# Mutating an antibody against a Schaalia YbjN domain protein

The target is a YbjN domain-containing protein from an unclassified Schaalia, or possibly one domain of that protein.

Target sequence: MTETTLHSAPEGKEDPYPVSMSRVKAALAKLEPQPDLSGVADEGGTVQVGERTYSISFFGRRDYLSVRSNWDPDPQSSARSLFRAVNSWNRFRHFPTAYVDRKKDDSFTVVADMVIHCRHGLSDLQLDEEVAHALPCCAQAIDYVQWAYEQMQSDQ

The binder was an antibody Fv, starting from these heavy and light variable domains: VH: EVKLEESGGGLVQPGGSMKLSCVASGFFYDIIVMNWVRQSPEKGLDWVAEIYSPMFDNVTHYAESVKGRFTISRDDSKNSVYLQMNNLRPEDTGIYYCTPQELFKFYWGQGTLVTVSA VL: DVVMTQTPLSLPVSLGDQASISCRSSQSVVNSDGINMLHWFLQKPGQSPKLLIYKASKRDSGVPERFSGSGSGTDFTLKISRVEAEDLGVYFCSQSRHRPITFGGGTKLEIK

Modelled complex:
Amino acid sequence: MTETTLHSAPEGKEDPYPVSMSRVKAALAKLEPQPDLSGVADEGGTVQVGERTYSISFFGRRDYLSVRSNWDPDPQSSARSLFRAVNSWNRFRHFPTAYVDRKKDDSFTVVADMVIHCRHGLSDLQLDEEVAHALPCCAQAIDYVQWAYEQMQSDQ
Amino acid sequence: EVKLEESGGGLVQPGGSMKLSCVASGFFYDIIVMNWVRQSPEKGLDWVAEIYSPMFDNVTHYAESVKGRFTISRDDSKNSVYLQMNNLRPEDTGIYYCTPQELFKFYWGQGTLVTVSA
Amino acid sequence: DVVMTQTPLSLPVSLGDQASISCRSSQSVVNSDGINMLHWFLQKPGQSPKLLIYKASKRDSGVPERFSGSGSGTDFTLKISRVEAEDLGVYFCSQSRHRPITFGGGTKLEIK
Repeated sequence: MTETTLHSAPEGKEDPYPVSMSRVKAALAKLEPQPDLSGVADEGGTVQVGERTYSISFFGRRDYLSVRSNWDPDPQSSARSLFRAVNSWNRFRHFPTAYVDRKKDDSFTVVADMVIHCRHGLSDLQLDEEVAHALPCCAQAIDYVQWAYEQMQSDQ
Repeated sequence: EVKLEESGGGLVQPGGSMKLSCVASGFFYDIIVMNWVRQSPEKGLDWVAEIYSPMFDNVTHYAESVKGRFTISRDDSKNSVYLQMNNLRPEDTGIYYCTPQELFKFYWGQGTLVTVSA
Repeated sequence: DVVMTQTPLSLPVSLGDQASISCRSSQSVVNSDGINMLHWFLQKPGQSPKLLIYKASKRDSGVPERFSGSGSGTDFTLKISRVEAEDLGVYFCSQSRHRPITFGGGTKLEIK
């Protein structure tokens, strides 16, 4: 049974109310450059901004909104250097979380994950700010890990 | 936006010493590598030294022409990078730029002139 | 050290012309992720260099669309589609794939 609750939007931007994917899409639509939101359905999906693809979804019964970006390194990539690069990010930055994962074909993917706590709702201003902040943060972490991996290979 | 101010240049005799400073304001924590690059009419742009952030254990590297004579250091609490130059030679003459690196991008300060002349 | 060779050394143009500057490296500057570690800078008279292009083809923030970079491996080109007076100065290419970082000798863009 779907547990989506419809609420009347408050008249002011500062009043918190439940976060829905339609509200997230509205926040994303305000970004520059204009994102391609055609891949975003009611449960989430992919957002294209320029050359970057992000994944957006809820978890924890919609208590949390996750914004992710990922990078699939070359299959011959050094696991040791990938873990070291990711760890250096997490040691020195508070967010987003970065990690290395294995895909079913045993290749790697690097994920940056920014989580927005929204259990008690967000105002339009809060949601706009969280979304506008999350995408660049994920992009920064991915760019850092790609760069750091190369630096660690060059020093070997 | 990163703002850079180099200082410490001037005239010095061969064999002398000089310390250059670079103060960076703005988002200093995004700077992973700090470089010194110098420019002269004879040699053009010539990389001198680099120091990595604590994320890379503050590793340093030097151009072969300055190794053993120059020391790069950083003080993150002051958003500052330094270049200690000892046993200066006439070929060290040039405009010295502080060039922080944010991943794939390089920024440049205004430069400070070092003249080594008898 | 990787040698960076720019041509031409001097490029006289009329305003509104297209300009094209070549940069060749003595070794490939591509990293293991396929990224060209090639940069273009402009040094206007009396100023320090400023970044125009990184990763061979990406414009830095605030760089006009009339600037474009292309090429891969060892051969790179900077194009200016319509030269304006503010574009005059010396253009440098640089590689950061191999230590030490090395620079081209420069190309002076000047009015005929």

The site lay mainly on two helical stretches of the target, Arg84 to Phe92 and Gln140 to Met152, bordered by strand and loop residues such as Glu51, Trp71 and Arg93. Antibody residues carry the prefix H: or L: and are numbered sequentially along each chain, while unprefixed residues belong to the target. Every structure and binding effect here was computed, not measured.

## H:Tyr29 to Lys

Changing H:Tyr29 to Lys, in CDR-H1, caused a large predicted impairment of binding. The tyrosine had packed against Arg93, and the mutant could not be placed reliably on the target. Lysine removed the ring and brought a positive charge near an arginine, either of which may have hurt. The starting design was retained.

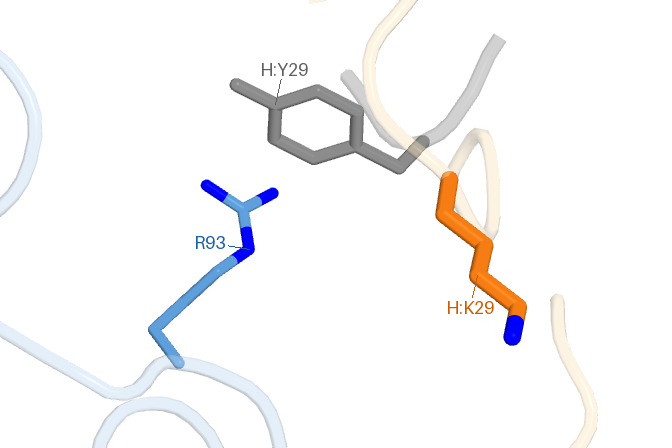
H:Tyr29 to Lys near Arg93, overlaid on the earlier pose, with the old side chain gray, the new one orange and target residues blue. Each close-up shows one of several predicted models, with close polar atoms joined by dashes; the discussion ignores those that don't recur across predictions.

## H:Leu103 to Trp

Predicted binding improved with H:Leu103 to Trp, in CDR-H3. Leucine had packed against Asp143, Tyr144 and Trp147. Tryptophan kept the latter two and the backbone hydrogen bond to Trp147, and also reached Trp89 and Gln140. Its broad ring probably filled this aromatic surface more completely.

Nearby, H:Glu102 gained a hydrogen bond to Gln140, while CDR-H2 picked up contacts with Ser88 and Trp147 and gave up others with Phe92, Tyr144 and Ala148. This mutant became the best design so far.

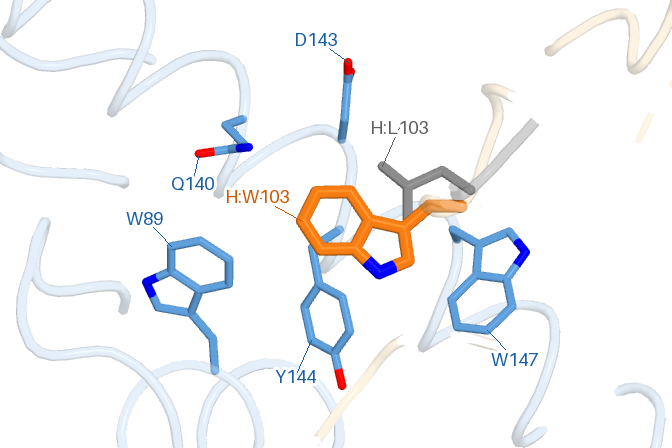
H:Leu103 to Trp with Trp89, Gln140, Asp143, Tyr144 and Trp147.

## H:Phe28 to Gly

As a result of H:Phe28 to Gly, much of the predicted affinity was lost. In the best design so far, this CDR-H1 phenylalanine lay against Trp89, Arg93 and Gln140. With glycine, no dependable binding pose emerged. Removing the side chain presumably sacrificed that packing and may have loosened the loop, so phenylalanine stayed.

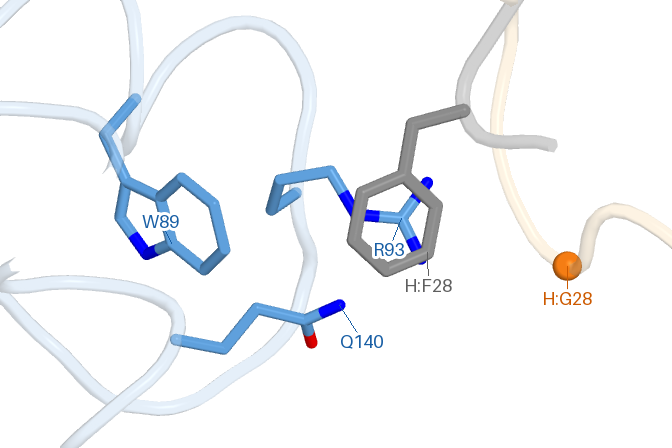
H:Phe28 to Gly, overlaid on the earlier pose, with Trp89, Arg93 and Gln140.

## H:Tyr52 to Phe

With H:Tyr52 to Phe, in CDR-H2, modelled binding held steady. Tyrosine had packed on Trp147 and hydrogen-bonded to Gln151. Phenylalanine could not make that bond but packed against both residues, suggesting that the hydroxyl was dispensable while the ring remained. The mutation was not carried forward.

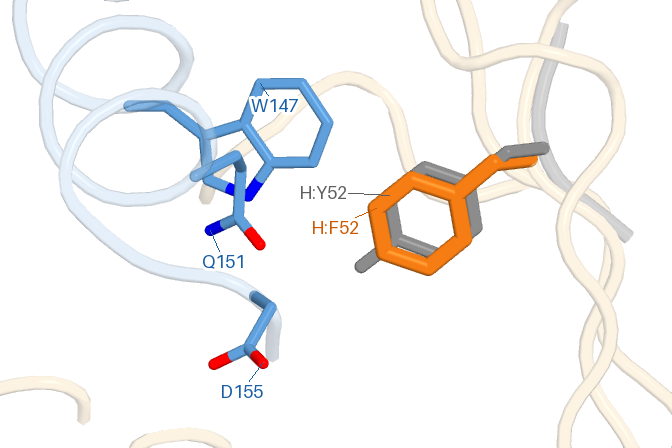
H:Tyr52 to Phe with Trp147, Gln151 and Asp155.

## H:Tyr52 to Asn

Changing H:Tyr52 to Asn impaired predicted binding, and the mutant was dropped. The shorter side chain only grazed Trp147 and Gln151, and the H:Glu102 hydrogen bond to Gln140 disappeared too. Read alongside the phenylalanine mutant, this suggested that the position needed a ring's reach and surface more than a polar group.

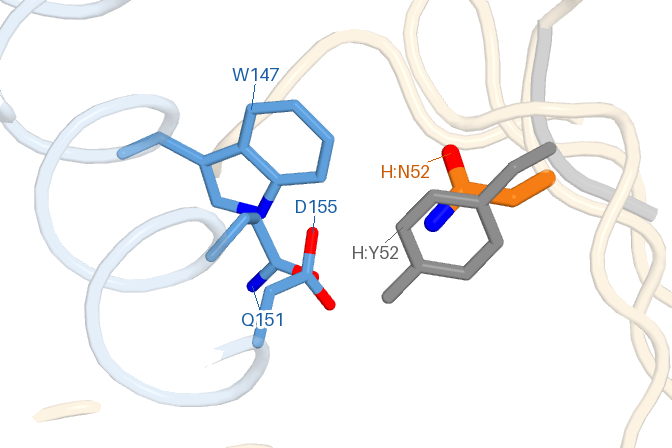
H:Tyr52 to Asn with Trp147, Gln151 and Asp155.

## L:Arg99 to Tyr

Computed binding was severely impaired by L:Arg99 to Tyr, in CDR-L3. The arginine had formed a salt bridge with Asp155 in the starting design, but had no consistent target contact in the best design so far. The contacts therefore did not explain why the tyrosine mutant lacked a reliable pose. Arginine was kept.

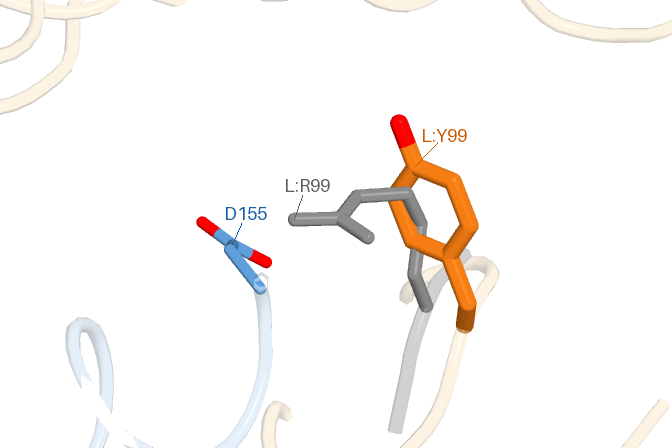
L:Arg99 to Tyr, overlaid on the earlier pose, with Asp155.

## L:Ser57 to Val

Predicted affinity was neither gained nor lost through L:Ser57 to Val, in CDR-L2. Both side chains merely brushed Glu51. The neighboring L:Lys58 lost its salt bridge to Glu51 at no evident cost, hinting that this edge of the interface was forgiving. Serine remained.

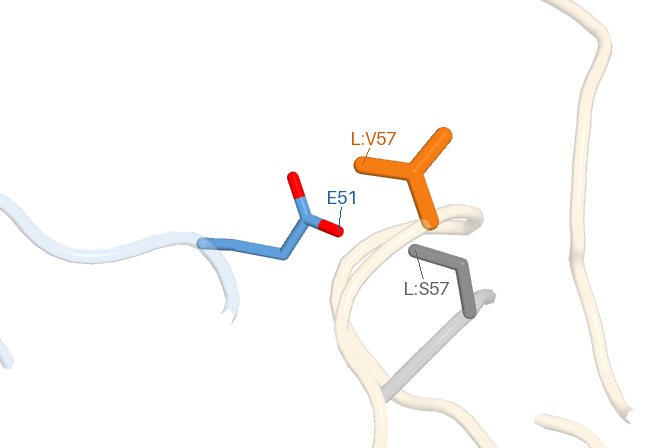
L:Ser57 to Val with Glu51.

## H:Ile31 to Leu

With H:Ile31 to Leu, in CDR-H1, modelled binding improved over the best design so far. Isoleucine had packed on Phe92 and Tyr144, and leucine added Trp89 and Arg93. The two are the same size, but leucine branches farther from the backbone, which may have let it settle more fully among these side chains.

Elsewhere, H:Phe56 regained contact with Ala148 and H:Met55 lost contact with Phe92. The leucine was carried forward alongside H:Trp103.

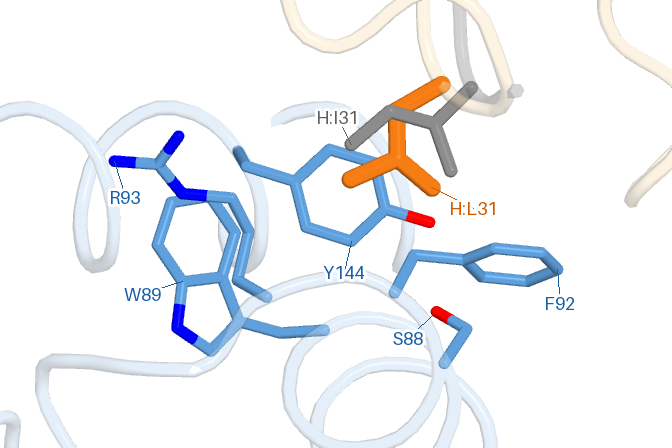
H:Ile31 to Leu with Ser88, Trp89, Phe92, Arg93 and Tyr144.

## H:Glu102 to Gly

Changing H:Glu102 to Gly, in CDR-H3, brought a steep fall in predicted binding. Glutamate had hydrogen-bonded to Gln140, whereas the mutant yielded no trustworthy pose. Glycine removes a whole side chain and frees the backbone right beside H:Trp103, so the loss could not be pinned on that bond alone. The mutation was discarded.

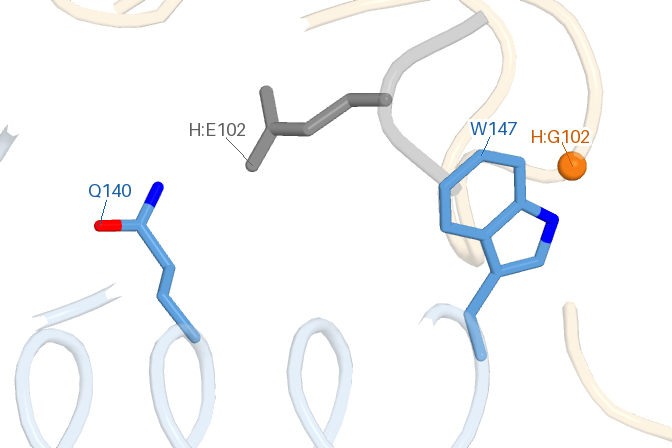
H:Glu102 to Gly, overlaid on the earlier pose, with Gln140 and Trp147.

## H:Phe56 to Tyr

Predicted binding was preserved under H:Phe56 to Tyr, in CDR-H2. Phenylalanine had packed against Trp147, Ala148, Gln151 and Met152. Tyrosine kept Trp147 and Met152 and hydrogen-bonded to Tyr144, while H:Met55 returned to Phe92 and L:Ser32 gained a hydrogen bond to Gln153. The gains apparently just offset the lost packing, and phenylalanine stayed.

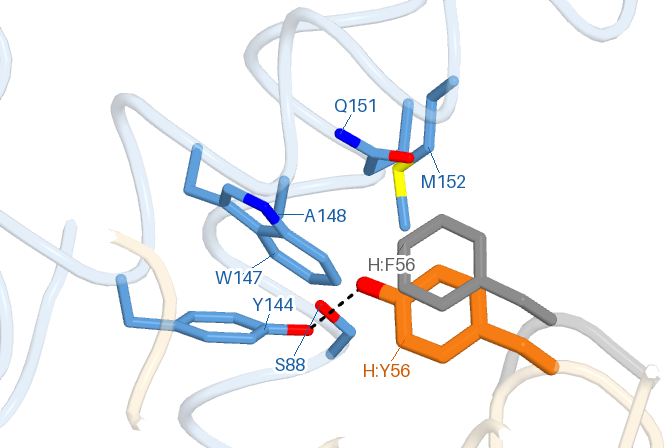
H:Phe56 to Tyr with Ser88, Tyr144, Trp147, Ala148, Gln151 and Met152.

## L:Met37 to Phe

As a result of L:Met37 to Phe, in CDR-L1, predicted affinity rose. Methionine had made only glancing contact with Trp147, whereas phenylalanine packed against Glu150. L:Asn31 gained a hydrogen bond to Glu150 as L:Ser32 lost one. L:Asp33 no longer sat close to the like-charged Glu150, and it hydrogen-bonded to the backbone of Asp74.

In the heavy chain, H:Met55 gained contact with Phe92 and H:Trp103 lost a contact with Asp143. The rigid ring may have helped both by packing and by seating its loop better around Glu150. This mutant became the best design so far.

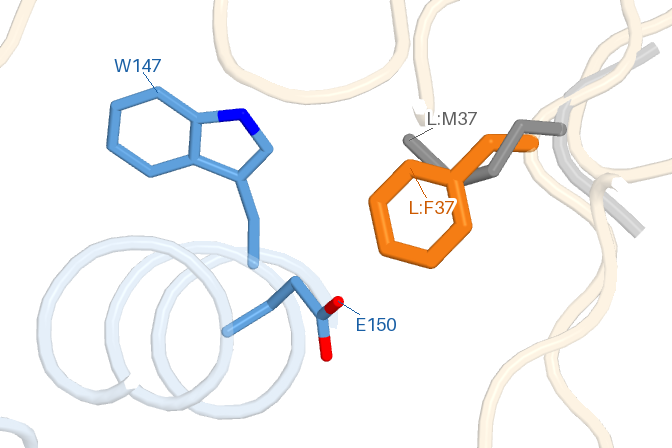
L:Met37 to Phe with Trp147 and Glu150.

## H:Asp30 to Glu

With H:Asp30 to Glu, in CDR-H1, computed binding stayed level. Both acidic side chains packed on Phe92, so the added length found no new partner. H:Trp103 lost a contact it had been making with Arg93, without apparent penalty. Aspartate was retained.

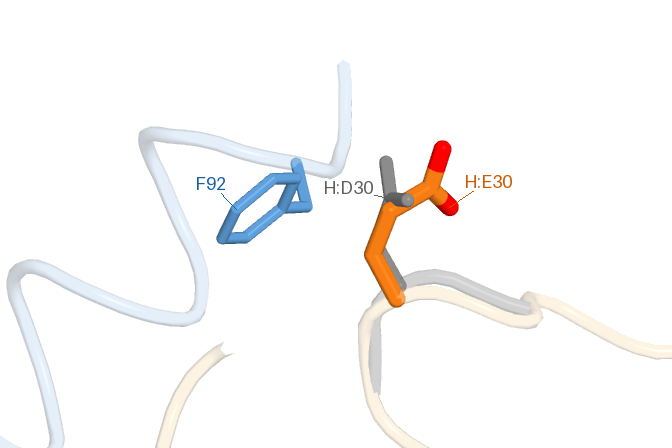
H:Asp30 to Glu with Phe92.

## H:Glu102 to Gln

Changing H:Glu102 to Gln had no net effect on predicted binding, and glutamate stayed. The hydrogen bond to Gln140 faded to a marginal contact. H:Phe28 gained packing on Trp89 and Gln140, and H:Trp103 exchanged Arg93 for Asp143.

Since glutamine was tolerated and glycine was not, neither the charge nor the hydrogen bond seemed essential. Side-chain bulk or a less flexible backbone was the likelier requirement.

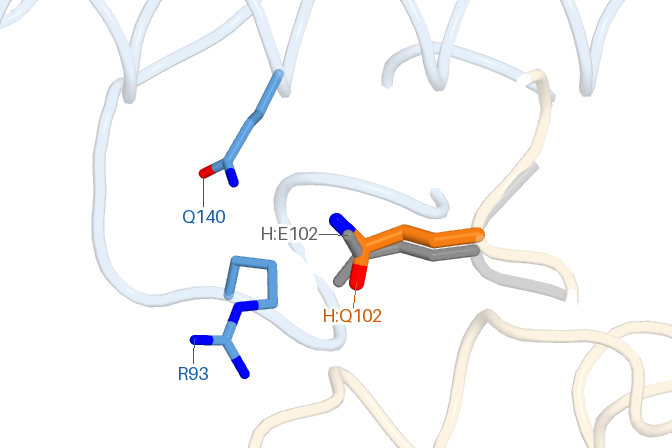
H:Glu102 to Gln with Arg93 and Gln140.

## H:Gln101 to Asn

Modelled binding was weakened by H:Gln101 to Asn, in CDR-H3. Each residue scarcely reached Trp147. H:Trp103 lost contact with Arg93, but that had also happened in neutral mutants, so the contacts offered no clear cause. The longer glutamine may have supported the loop's shape, and it was kept.

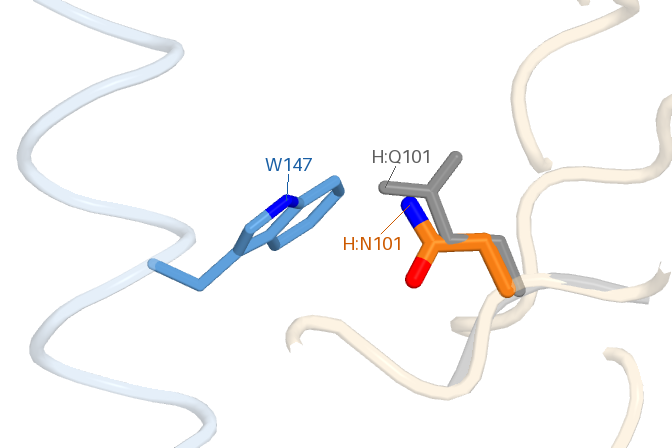
H:Gln101 to Asn with Trp147.

## H:Leu31 to Met

Predicted affinity was essentially unchanged by H:Leu31 to Met. Like leucine, methionine packed on Trp89, Phe92, Arg93 and Tyr144, although H:Trp103 again lost Arg93. Neither residue branches next to the backbone as isoleucine does, which may be why both reached across this patch. Leucine remained.

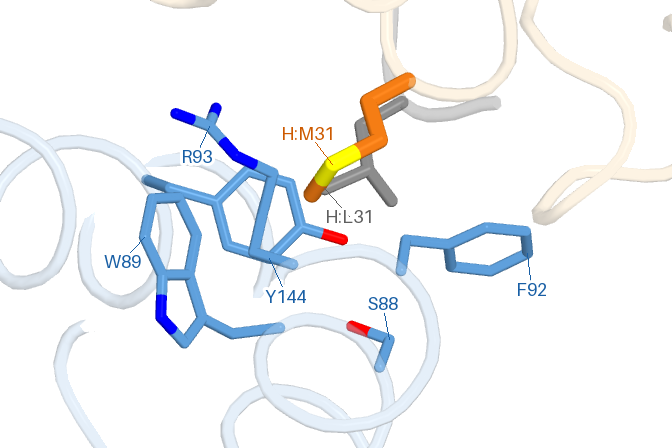
H:Leu31 to Met with Ser88, Trp89, Phe92, Arg93 and Tyr144.

## The final design

The best design overall combined H:Leu103 to Trp, H:Ile31 to Leu and L:Met37 to Phe. It was predicted to bind far better than the starting antibody, with a confidently modelled interface.

Final sequences: VH: EVKLEESGGGLVQPGGSMKLSCVASGFFYDLIVMNWVRQSPEKGLDWVAEIYSPMFDNVTHYAESVKGRFTISRDDSKNSVYLQMNNLRPEDTGIYYCTPQEWFKFYWGQGTLVTVSA VL: DVVMTQTPLSLPVSLGDQASISCRSSQSVVNSDGINFLHWFLQKPGQSPKLLIYKASKRDSGVPERFSGSGSGTDFTLKISRVEAEDLGVYFCSQSRHRPITFGGGTKLEIK

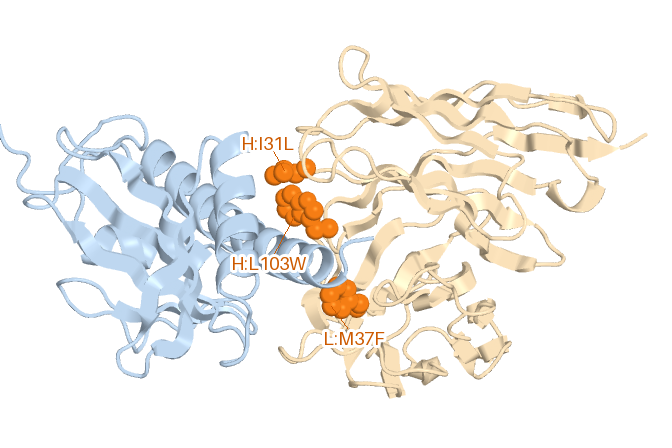
The final complex, with the target pale blue, the antibody pale orange and the side chains that differ from the start as orange spheres.

## What the predictions favor against this target

The predictions favored close packing over the target's aromatic patch of Trp89, Phe92, Tyr144 and Trp147. That meant tryptophan at H:103, leucine or methionine at H:31, and an aromatic ring at H:52, with H:56 accepting either phenylalanine or tyrosine. Beside Glu150, they preferred phenylalanine at L:37, in a loop that offered the glutamate a hydrogen bond and kept L:Asp33 away from it.

Individual polar contacts seemed more negotiable: the hydrogen bonds from H:52 and H:102 and the L:Lys58 salt bridge could each be lost with no net predicted cost. The changes to avoid were glycine at H:28 or H:102, lysine at H:29 near Arg93, and the short asparagine at H:52 or H:101, along with tyrosine at L:99. The predictions favored keeping H:Gln101 and L:Arg99 even though they made little direct contact with the target.